How does an antibody grip a surface where arginines crowd beside glutamates and aromatic rings? That is the problem posed by this site on a bacterial DUF3291 domain-containing protein, since charged groups lose contact with water when a binder covers them. All structures and binding outcomes here come from computation on predicted interfaces, not from measurement.

Target sequence: MTAISLTRLRLRAWRFLPGFVPLALRSAGQAERAAGFLDGEVLAEPTRLVFWTLTAWSDPEAMRAYTLSGPHRAAMGRLAAWCDESAVARWEAPDAGLPDWQEADRRLRAYGRPSKVRHPSAAHAGLAHAPPQVLRGRRLRPRAAG

Starting antibody Fv: VH: QVQLQESGPGLVKPSETLSLTCTVSGFIIDEDDWHWVRQAPGKGLEWLGVIYNGGYTKYNTPFTSRLTISVDTSKNQFSLKLSSVTAADTAVYYCAREYFRSLVHWGQGTLVTVSS VL: EIVLTQSPDFQSVTPKEKVTITCRASQSVDDHLHWYQQKPDQSPKLLIKHASYLESGIPSRFSGSGSGTDFTLTINSLEAEDAATYYCQQFYKRPMTFGQGTKLEIK

Predicted complex (target, then binder):
Amino acid sequence: MTAISLTRLRLRAWRFLPGFVPLALRSAGQAERAAGFLDGEVLAEPTRLVFWTLTAWSDPEAMRAYTLSGPHRAAMGRLAAWCDESAVARWEAPDAGLPDWQEADRRLRAYGRPSKVRHPSAAHAGLAHAPPQVLRGRRLRPRAAG
Amino acid sequence: QVQLQESGPGLVKPSETLSLTCTVSGFIIDEDDWHWVRQAPGKGLEWLGVIYNGGYTKYNTPFTSRLTISVDTSKNQFSLKLSSVTAADTAVYYCAREYFRSLVHWGQGTLVTVSS
Amino acid sequence: EIVLTQSPDFQSVTPKEKVTITCRASQSVDDHLHWYQQKPDQSPKLLIKHASYLESGIPSRFSGSGSGTDFTLTINSLEAEDAATYYCQQFYKRPMTFGQGTKLEIK
């Protein structure tokens, strides 16, 4: 079974974007080099301060190791302060195929849950966010051993 | 190996608060989703609620006014409080760890009887 | 919320028989349907995840099938230790819900 993780973040103000972008890039690079990483895609809607991430992992423990280490772990506290919306959905699938972003949004609403943020928007707790307008992102590929 | 163990008083008087603690070993509690499920004698399983990684909670609708789930990461424990109990709250209470949308690890369960 | 209805509620069975238990969801849960076994005075134990995937350590006589709204747990060649109550559970959508249970007894 392949482990799939979907995350949606919204920054609560434009002033956090310069700090957010380097953290996002480092977290993406960490994922590409992580043991067990199979595939991924990131979707940035910077004019709406919304950022989506999809990742596929060989097993749930590989995903957990990535989440709890490196740049990703270091960013988690700051993201709670910078975001007014944060949500995650996780599932297992027989293959590493990633959903398109319309299906990703449907899954986030169906079985996702909010993550802690210090300044929640009205839409946060109920996952009442607007659907993505941009439907193509940037692919992430394994770069392990190199 | 992950192990979960429920603890707390086995007898609670009506109208008082039922309070239980789940102690987790072999795993760090603050990075997963942790559930409470109960089972009245001779009845089926009833989901009570969850505390998510990050501290958010979600409760089953009948319990939203009476149930509180909390976590103490320093003790590697999460807890349940159910206020204003009646005989209908007599049940075996289980704590459980969610692992990718299924409840993989369960505690042994603890019977709580609500009686005067 | 999603209601799960199991059938039968109770079945008395002979060892070595094939046993089939069904679970019907009030709306589609894709493959997010899991099966648990609970023996008397024990906690539930995960048998099958995502409709058809056997949990590690579960005997191969157990199998699951289905998607959407109709699901089946099958025990091929029942053993005496399989006397238990079986629950389906969905976690496609919050809140998590369980079926009412199917009790199997050995004749």

The prefixes H: and L: mark the binder's heavy and light chains, each numbered sequentially; target residues have no prefix. At the start, H:F100 in CDR-H3 lies against A3, P60, M63 and the strand running from R90 to E92. Around it, H:D32 pairs with R64, H:D33 with R113, L:D30 with R106 and L:K49 with E92. Each mutant is made from, and compared with, the current lead, initially this design.

Q: Suppose H:N53E and L:R94L were present. Would this antibody become a poorer binder?

A: No, it is predicted to be a better one. In CDR-H2, H:N53 only grazes R113, whereas the glutamate forms salt bridges with R90 and R113. The leucine in CDR-L3 gives up hydrogen bonds to the backbone of Y111 and G112. The new charge pairing plausibly outweighs that loss, though neither change is tested alone. This mutant becomes the current lead.

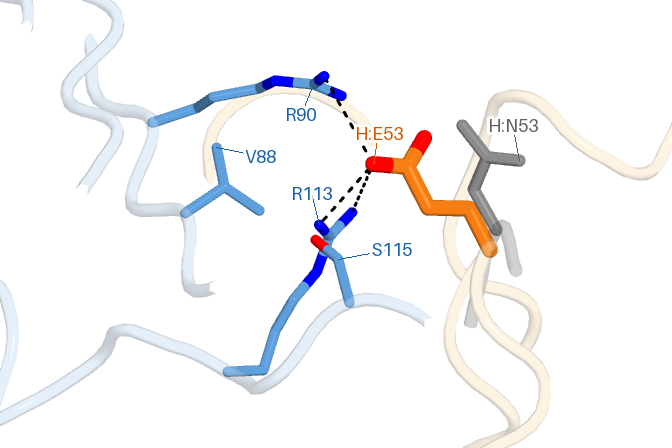
H:N53E near R90 and R113, with the old side chain gray, the new one orange and target residues blue. In every panel, a dashed line is a polar contact in that particular model; the text follows the consensus of the predictions, so the two can differ.

Q: In which direction do H:Y52A and H:F100L push binding?

A: Downward, in the model. Alanine keeps the tyrosine's contact with R113 but loses P114, while leucine holds P60 and the strand but no longer reaches A3 or M63. H:Y56 also loses its hydrogen bond to H124. Thinner packing may explain the decline, and the current lead stays.

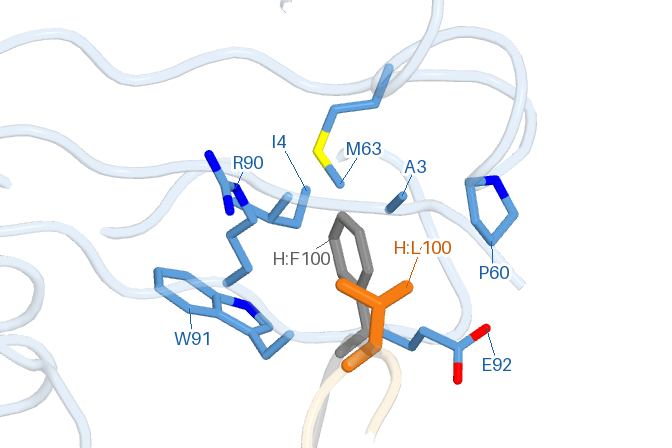
H:F100L among A3, P60, M63, R90, W91 and E92.

Q: So if I introduce H:E53N and L:H32D, does binding go down?

A: Yes, predicted binding drops sharply. Restoring asparagine removes the salt bridges to R90 and R113. In CDR-L1, the histidine rests against Y111, but the aspartate finds no lasting partner. Either loss could matter, and neither change is kept.

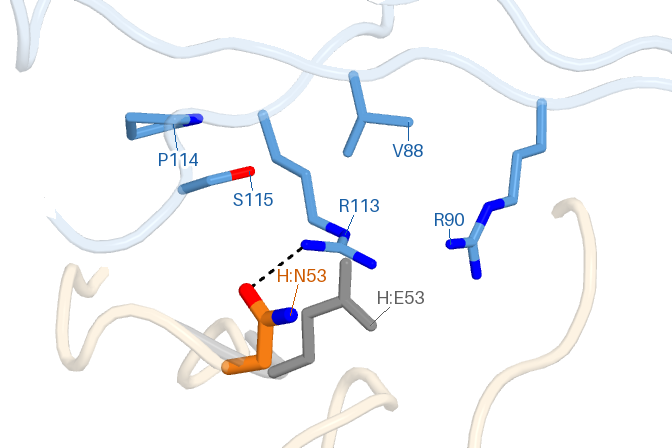
H:E53N beside R90, R113, P114 and S115.

Q: Do H:D33Y and H:F100W make this antibody a better binder?

A: No, it is predicted to be a far worse one. Tyrosine replaces the aspartate's salt bridge to R113 with simple packing. H:E53 loses its bridge to that arginine too, and although H:E98 gains one, the positive H:R101 now sits close to it. Tryptophan retains only W91 and E92 of the phenylalanine's partners, suggesting that the larger ring fits poorly. Both changes are dropped.

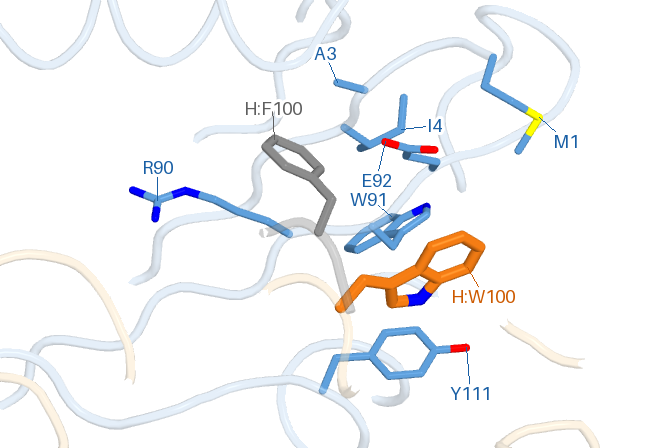
H:F100W with A3, R90, W91 and E92.

Q: Are H:E31D and H:G54N harmful or helpful to the complex?

A: Harmful, and strongly so in the prediction. The shorter acid trades packing on L68 for a backbone hydrogen bond with R64. Where glycine merely brushes K116, asparagine packs against it and bonds to the P114 backbone. Elsewhere, H:F27 loses R64 and H:Y52 loses P114. These exchanges do not readily explain so large a drop, though the loop may need glycine's flexibility. The current lead stands.

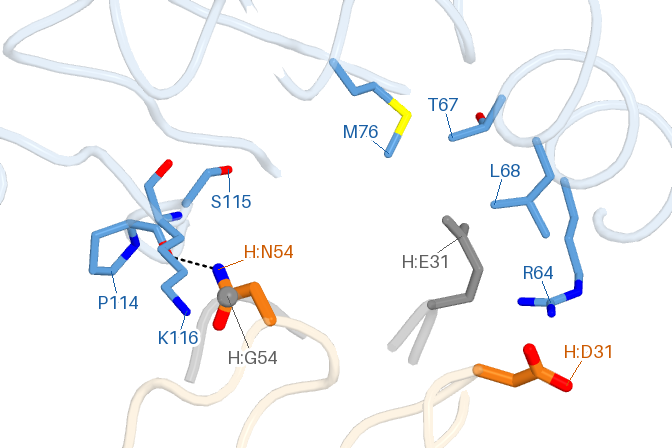
H:E31D and H:G54N with R64, L68, P114 and K116.

Q: Suppose the antibody carried H:F27D and H:E31W. Would it bind more poorly?

A: No, it is expected to be about as good as before. In CDR-H1, aspartate turns the phenylalanine's packing on R64 into a salt bridge. Tryptophan keeps the glutamate's contact with L68 and adds R64, T67 and R90. The cost of taking charged groups out of water may offset the added contacts. Neither change is carried forward.

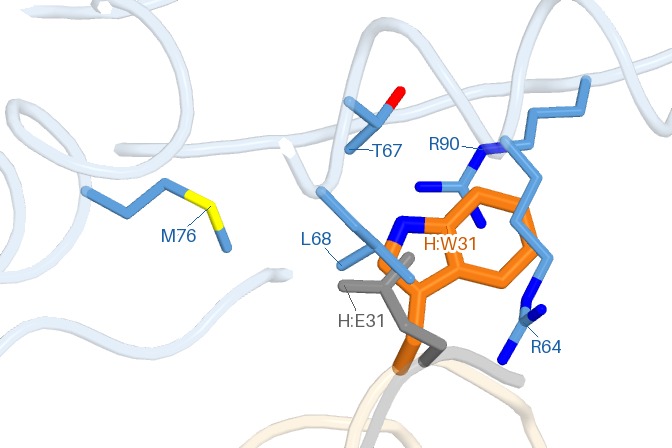
H:E31W beside R64, T67, L68 and R90.

Q: Which way do H:Y52F and L:Y92W move binding?

A: Steeply downward, by the computation. Without the hydroxyl, H:F52 still touches R113 but not P114. Tryptophan in the light chain exchanges the tyrosine's hydrogen bond to R106 for packing on Y111, and L:H50 loses M1. The polar link to R106 may be worth more than the extra ring contact, but the changes cannot be separated. The mutant is set aside.

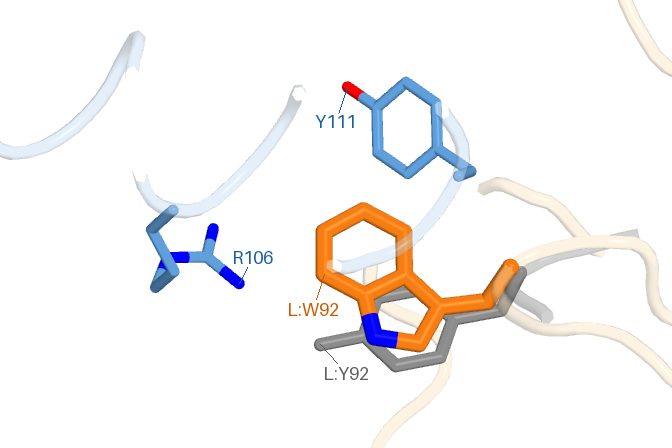
L:Y92W with R106 and Y111.

Q: If I introduce H:F27E and L:K49N, does binding fall?

A: Yes, it is predicted to fall a long way. In the current lead, H:F27 leans on R64 and the framework residue L:K49 forms a salt bridge with E92. The mutant cannot be placed reliably on the target, so its contacts are unknown. A short, neutral asparagine could not preserve that charge pair, which is one possible cause. Neither change is retained.

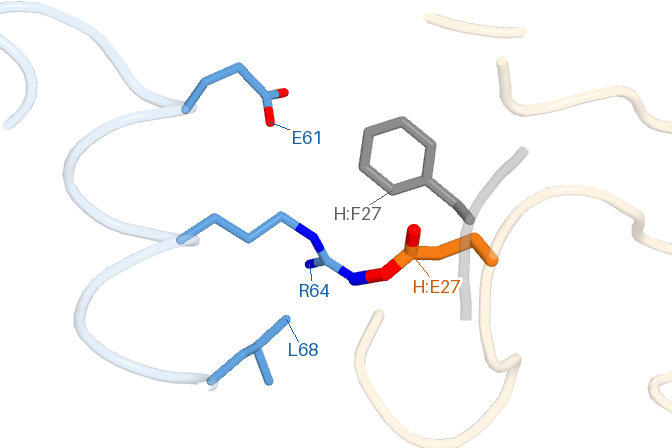
H:F27E near E61, R64 and L68.

Q: Do H:E53N and H:R101Q improve this binder?

A: No, the model makes it a worse one. Asparagine again forfeits the bridges to R90 and R113. Glutamine keeps the arginine's packing on Y111, but its hydrogen bond goes to the backbone of R90 instead of Y111. Both mutants that remove H:E53 lose ground, which supports an acid there without proving the point. The current lead is unchanged.

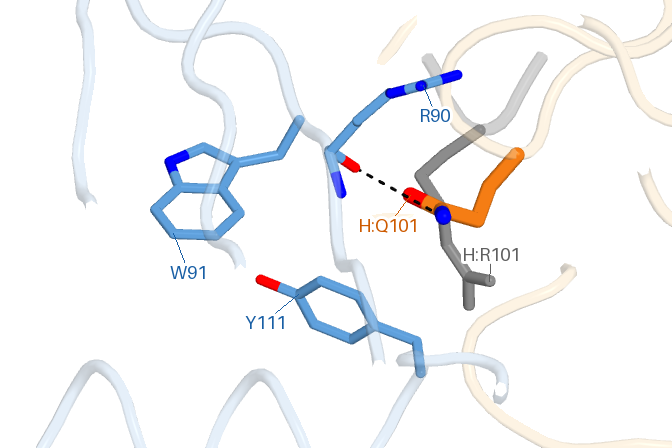
H:R101Q beside R90, W91 and Y111.

Q: Would H:R101W and L:Y92W harm or help the complex?

A: They are predicted to harm it badly. The original side chains make hydrogen bonds, H:R101 to the Y111 backbone and L:Y92 to R106. No trustworthy arrangement emerges for the mutant, so it is only an inference that bulky indoles suit these polar contacts poorly. Both changes are discarded.

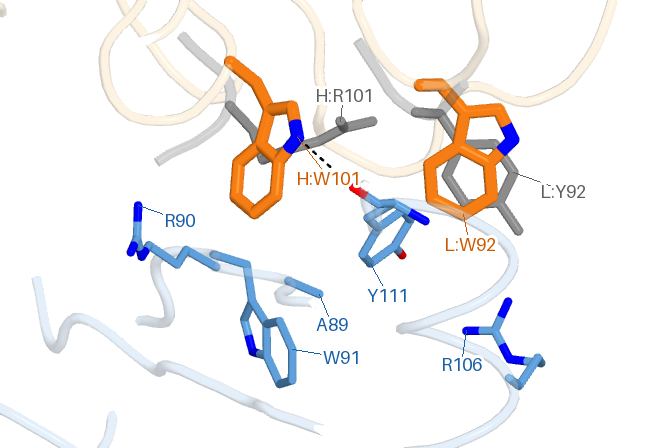
H:R101W and L:Y92W with R90, W91, R106 and Y111.

Q: Suppose H:Y52R and L:K49V were in place. Would the result be a poorer binder?

A: Yes, a much poorer one in the prediction. The changes remove a ring lying on R113 and P114 and the lysine paired with E92. How this mutant would sit is uncertain. An arginine could repel R113, and valine, like asparagine earlier, offers E92 no countercharge. The current lead remains.

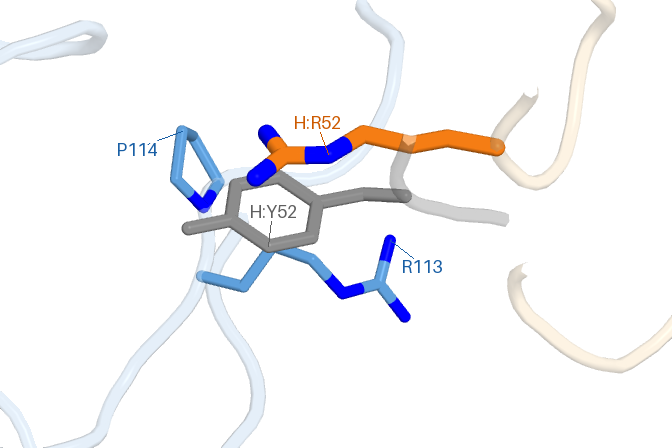
H:Y52R next to R113 and P114.

Q: In which direction do H:E31D, H:D32Y, H:F100L and H:R101K push binding?

A: Far downward, according to the model. In the current lead, H:E31 touches L68, H:D32 pairs with R64, H:F100 covers the strand and its neighbours, and H:R101 bonds to the Y111 backbone. The mutant yields no dependable structure of the complex, so the loss cannot be traced to a particular change. None is adopted from this mutant.

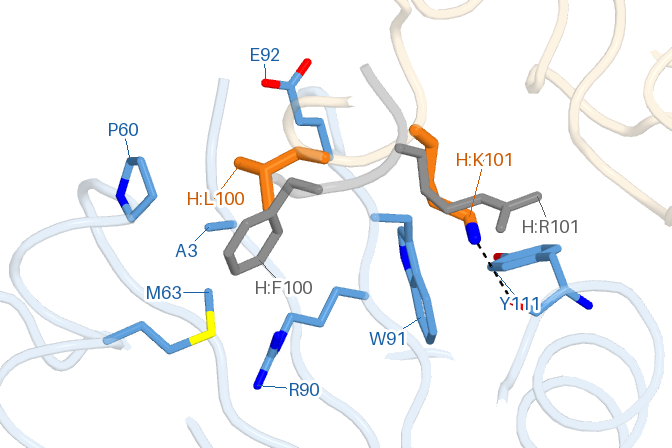
H:F100L and H:R101K with P60, R90, W91, E92 and Y111.

Q: So if I introduce H:K58R, H:F100L, L:F91Y and L:K93E, does binding go down?

A: No, predicted binding goes up. H:R58 reaches the A110 backbone with a hydrogen bond, where lysine has no stable contact. H:L100 again lets go of A3 and M63. L:Y91 newly skims Y111, and L:E93 skims Y111 as well as the A110 that the lysine brushes. L:Y92 gains a backbone hydrogen bond with R106, while CDR-H1 loses contacts with R64 and L68, including the H:D32 salt bridge.

A firmer hold around R106 and A110, with less positive charge nearby, may account for the gain, but no single change can be credited. This mutant becomes the current lead.

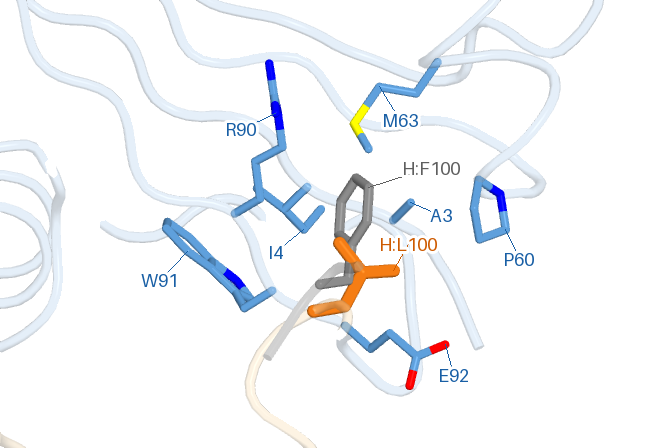
H:F100L shown with A3, P60, M63 and the strand from R90 to E92.

Q: Do H:Y99L, H:L100F, H:R101H and L:Y92E make a better binder?

A: No, a far worse one is predicted. H:L99 touches P60 as the tyrosine does, and phenylalanine recovers A3 and M63. Histidine keeps the arginine's packing on W91 and Y111 and bonds to the R90 backbone. L:E92 replaces the tyrosine's packing and hydrogen bonds to R106 with a salt bridge. Much of this looks favorable, so the contacts explain little, although losing L:Y92 is again a suspect. The current lead is kept.

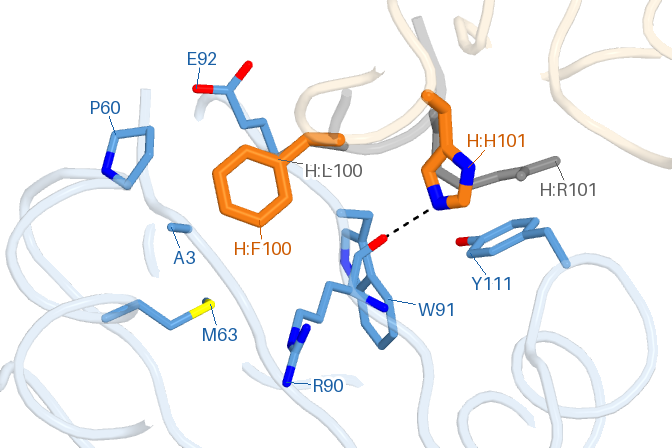
H:L100F and H:R101H among A3, M63, R90, W91 and Y111.

Q: Are H:Y52A and H:S102I harmful or helpful to the complex?

A: Helpful, in the model. Alanine maintains the tyrosine's contact with R113, and isoleucine packs against E92, where serine has no regular partner. H:E53 regains its salt bridge to R113, which the current lead lacks. H:Y56 moves from H124 and A125 onto R113, and H:L100 exchanges P60 for A3. Because H:Y52A also appears in an earlier losing mutant, the gain may come from the isoleucine or depend on the altered surroundings. Both changes are kept.

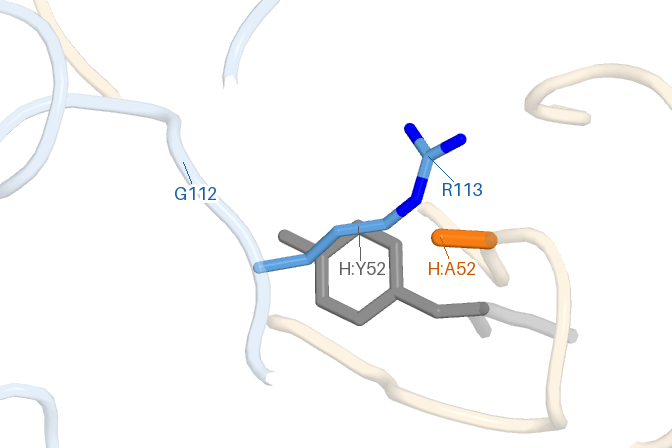
H:Y52A beside G112 and R113.

That mutant is the best design overall, with a confidently modelled interface and far better predicted binding than the start. It carries H:Y52A, H:N53E, H:K58R, H:F100L, H:S102I, L:F91Y, L:K93E and L:R94L.

Final sequence: VH: QVQLQESGPGLVKPSETLSLTCTVSGFIIDEDDWHWVRQAPGKGLEWLGVIAEGGYTRYNTPFTSRLTISVDTSKNQFSLKLSSVTAADTAVYYCAREYLRILVHWGQGTLVTVSS VL: EIVLTQSPDFQSVTPKEKVTITCRASQSVDDHLHWYQQKPDQSPKLLIKHASYLESGIPSRFSGSGSGTDFTLTINSLEAEDAATYYCQQYYELPMTFGQGTKLEIK

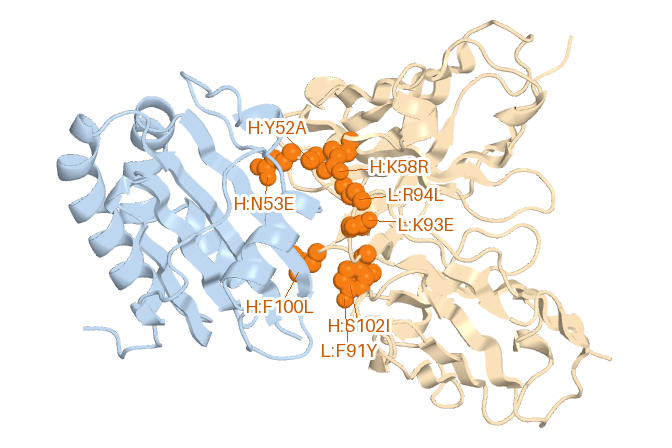
The whole final complex, with the target pale blue, the binder pale orange and side chains that differ from the start as orange spheres.

For this target, the predictions favor acids at H:33 and H:53 facing R113, and a lysine at L:49 facing E92. Along the strand from R90 to E92, they favor moderately sized hydrophobic side chains, with leucine or phenylalanine at H:100 and, in the best design, isoleucine at H:102. They also favor keeping arginine at H:101 against W91 and Y111, and tyrosine at L:92 for its hydrogen bonding to R106.

The predictions disfavor removing those charge partners, placing tryptophan at H:100, H:101 or L:92, or putting arginine at H:52 beside R113. Extra contacts around R64 bring no clear computed gain. Every mutant combines changes, so these preferences are inferences that depend on context: H:Y52A and H:F100L lower predicted binding as a pair in one setting, yet both belong to the best design.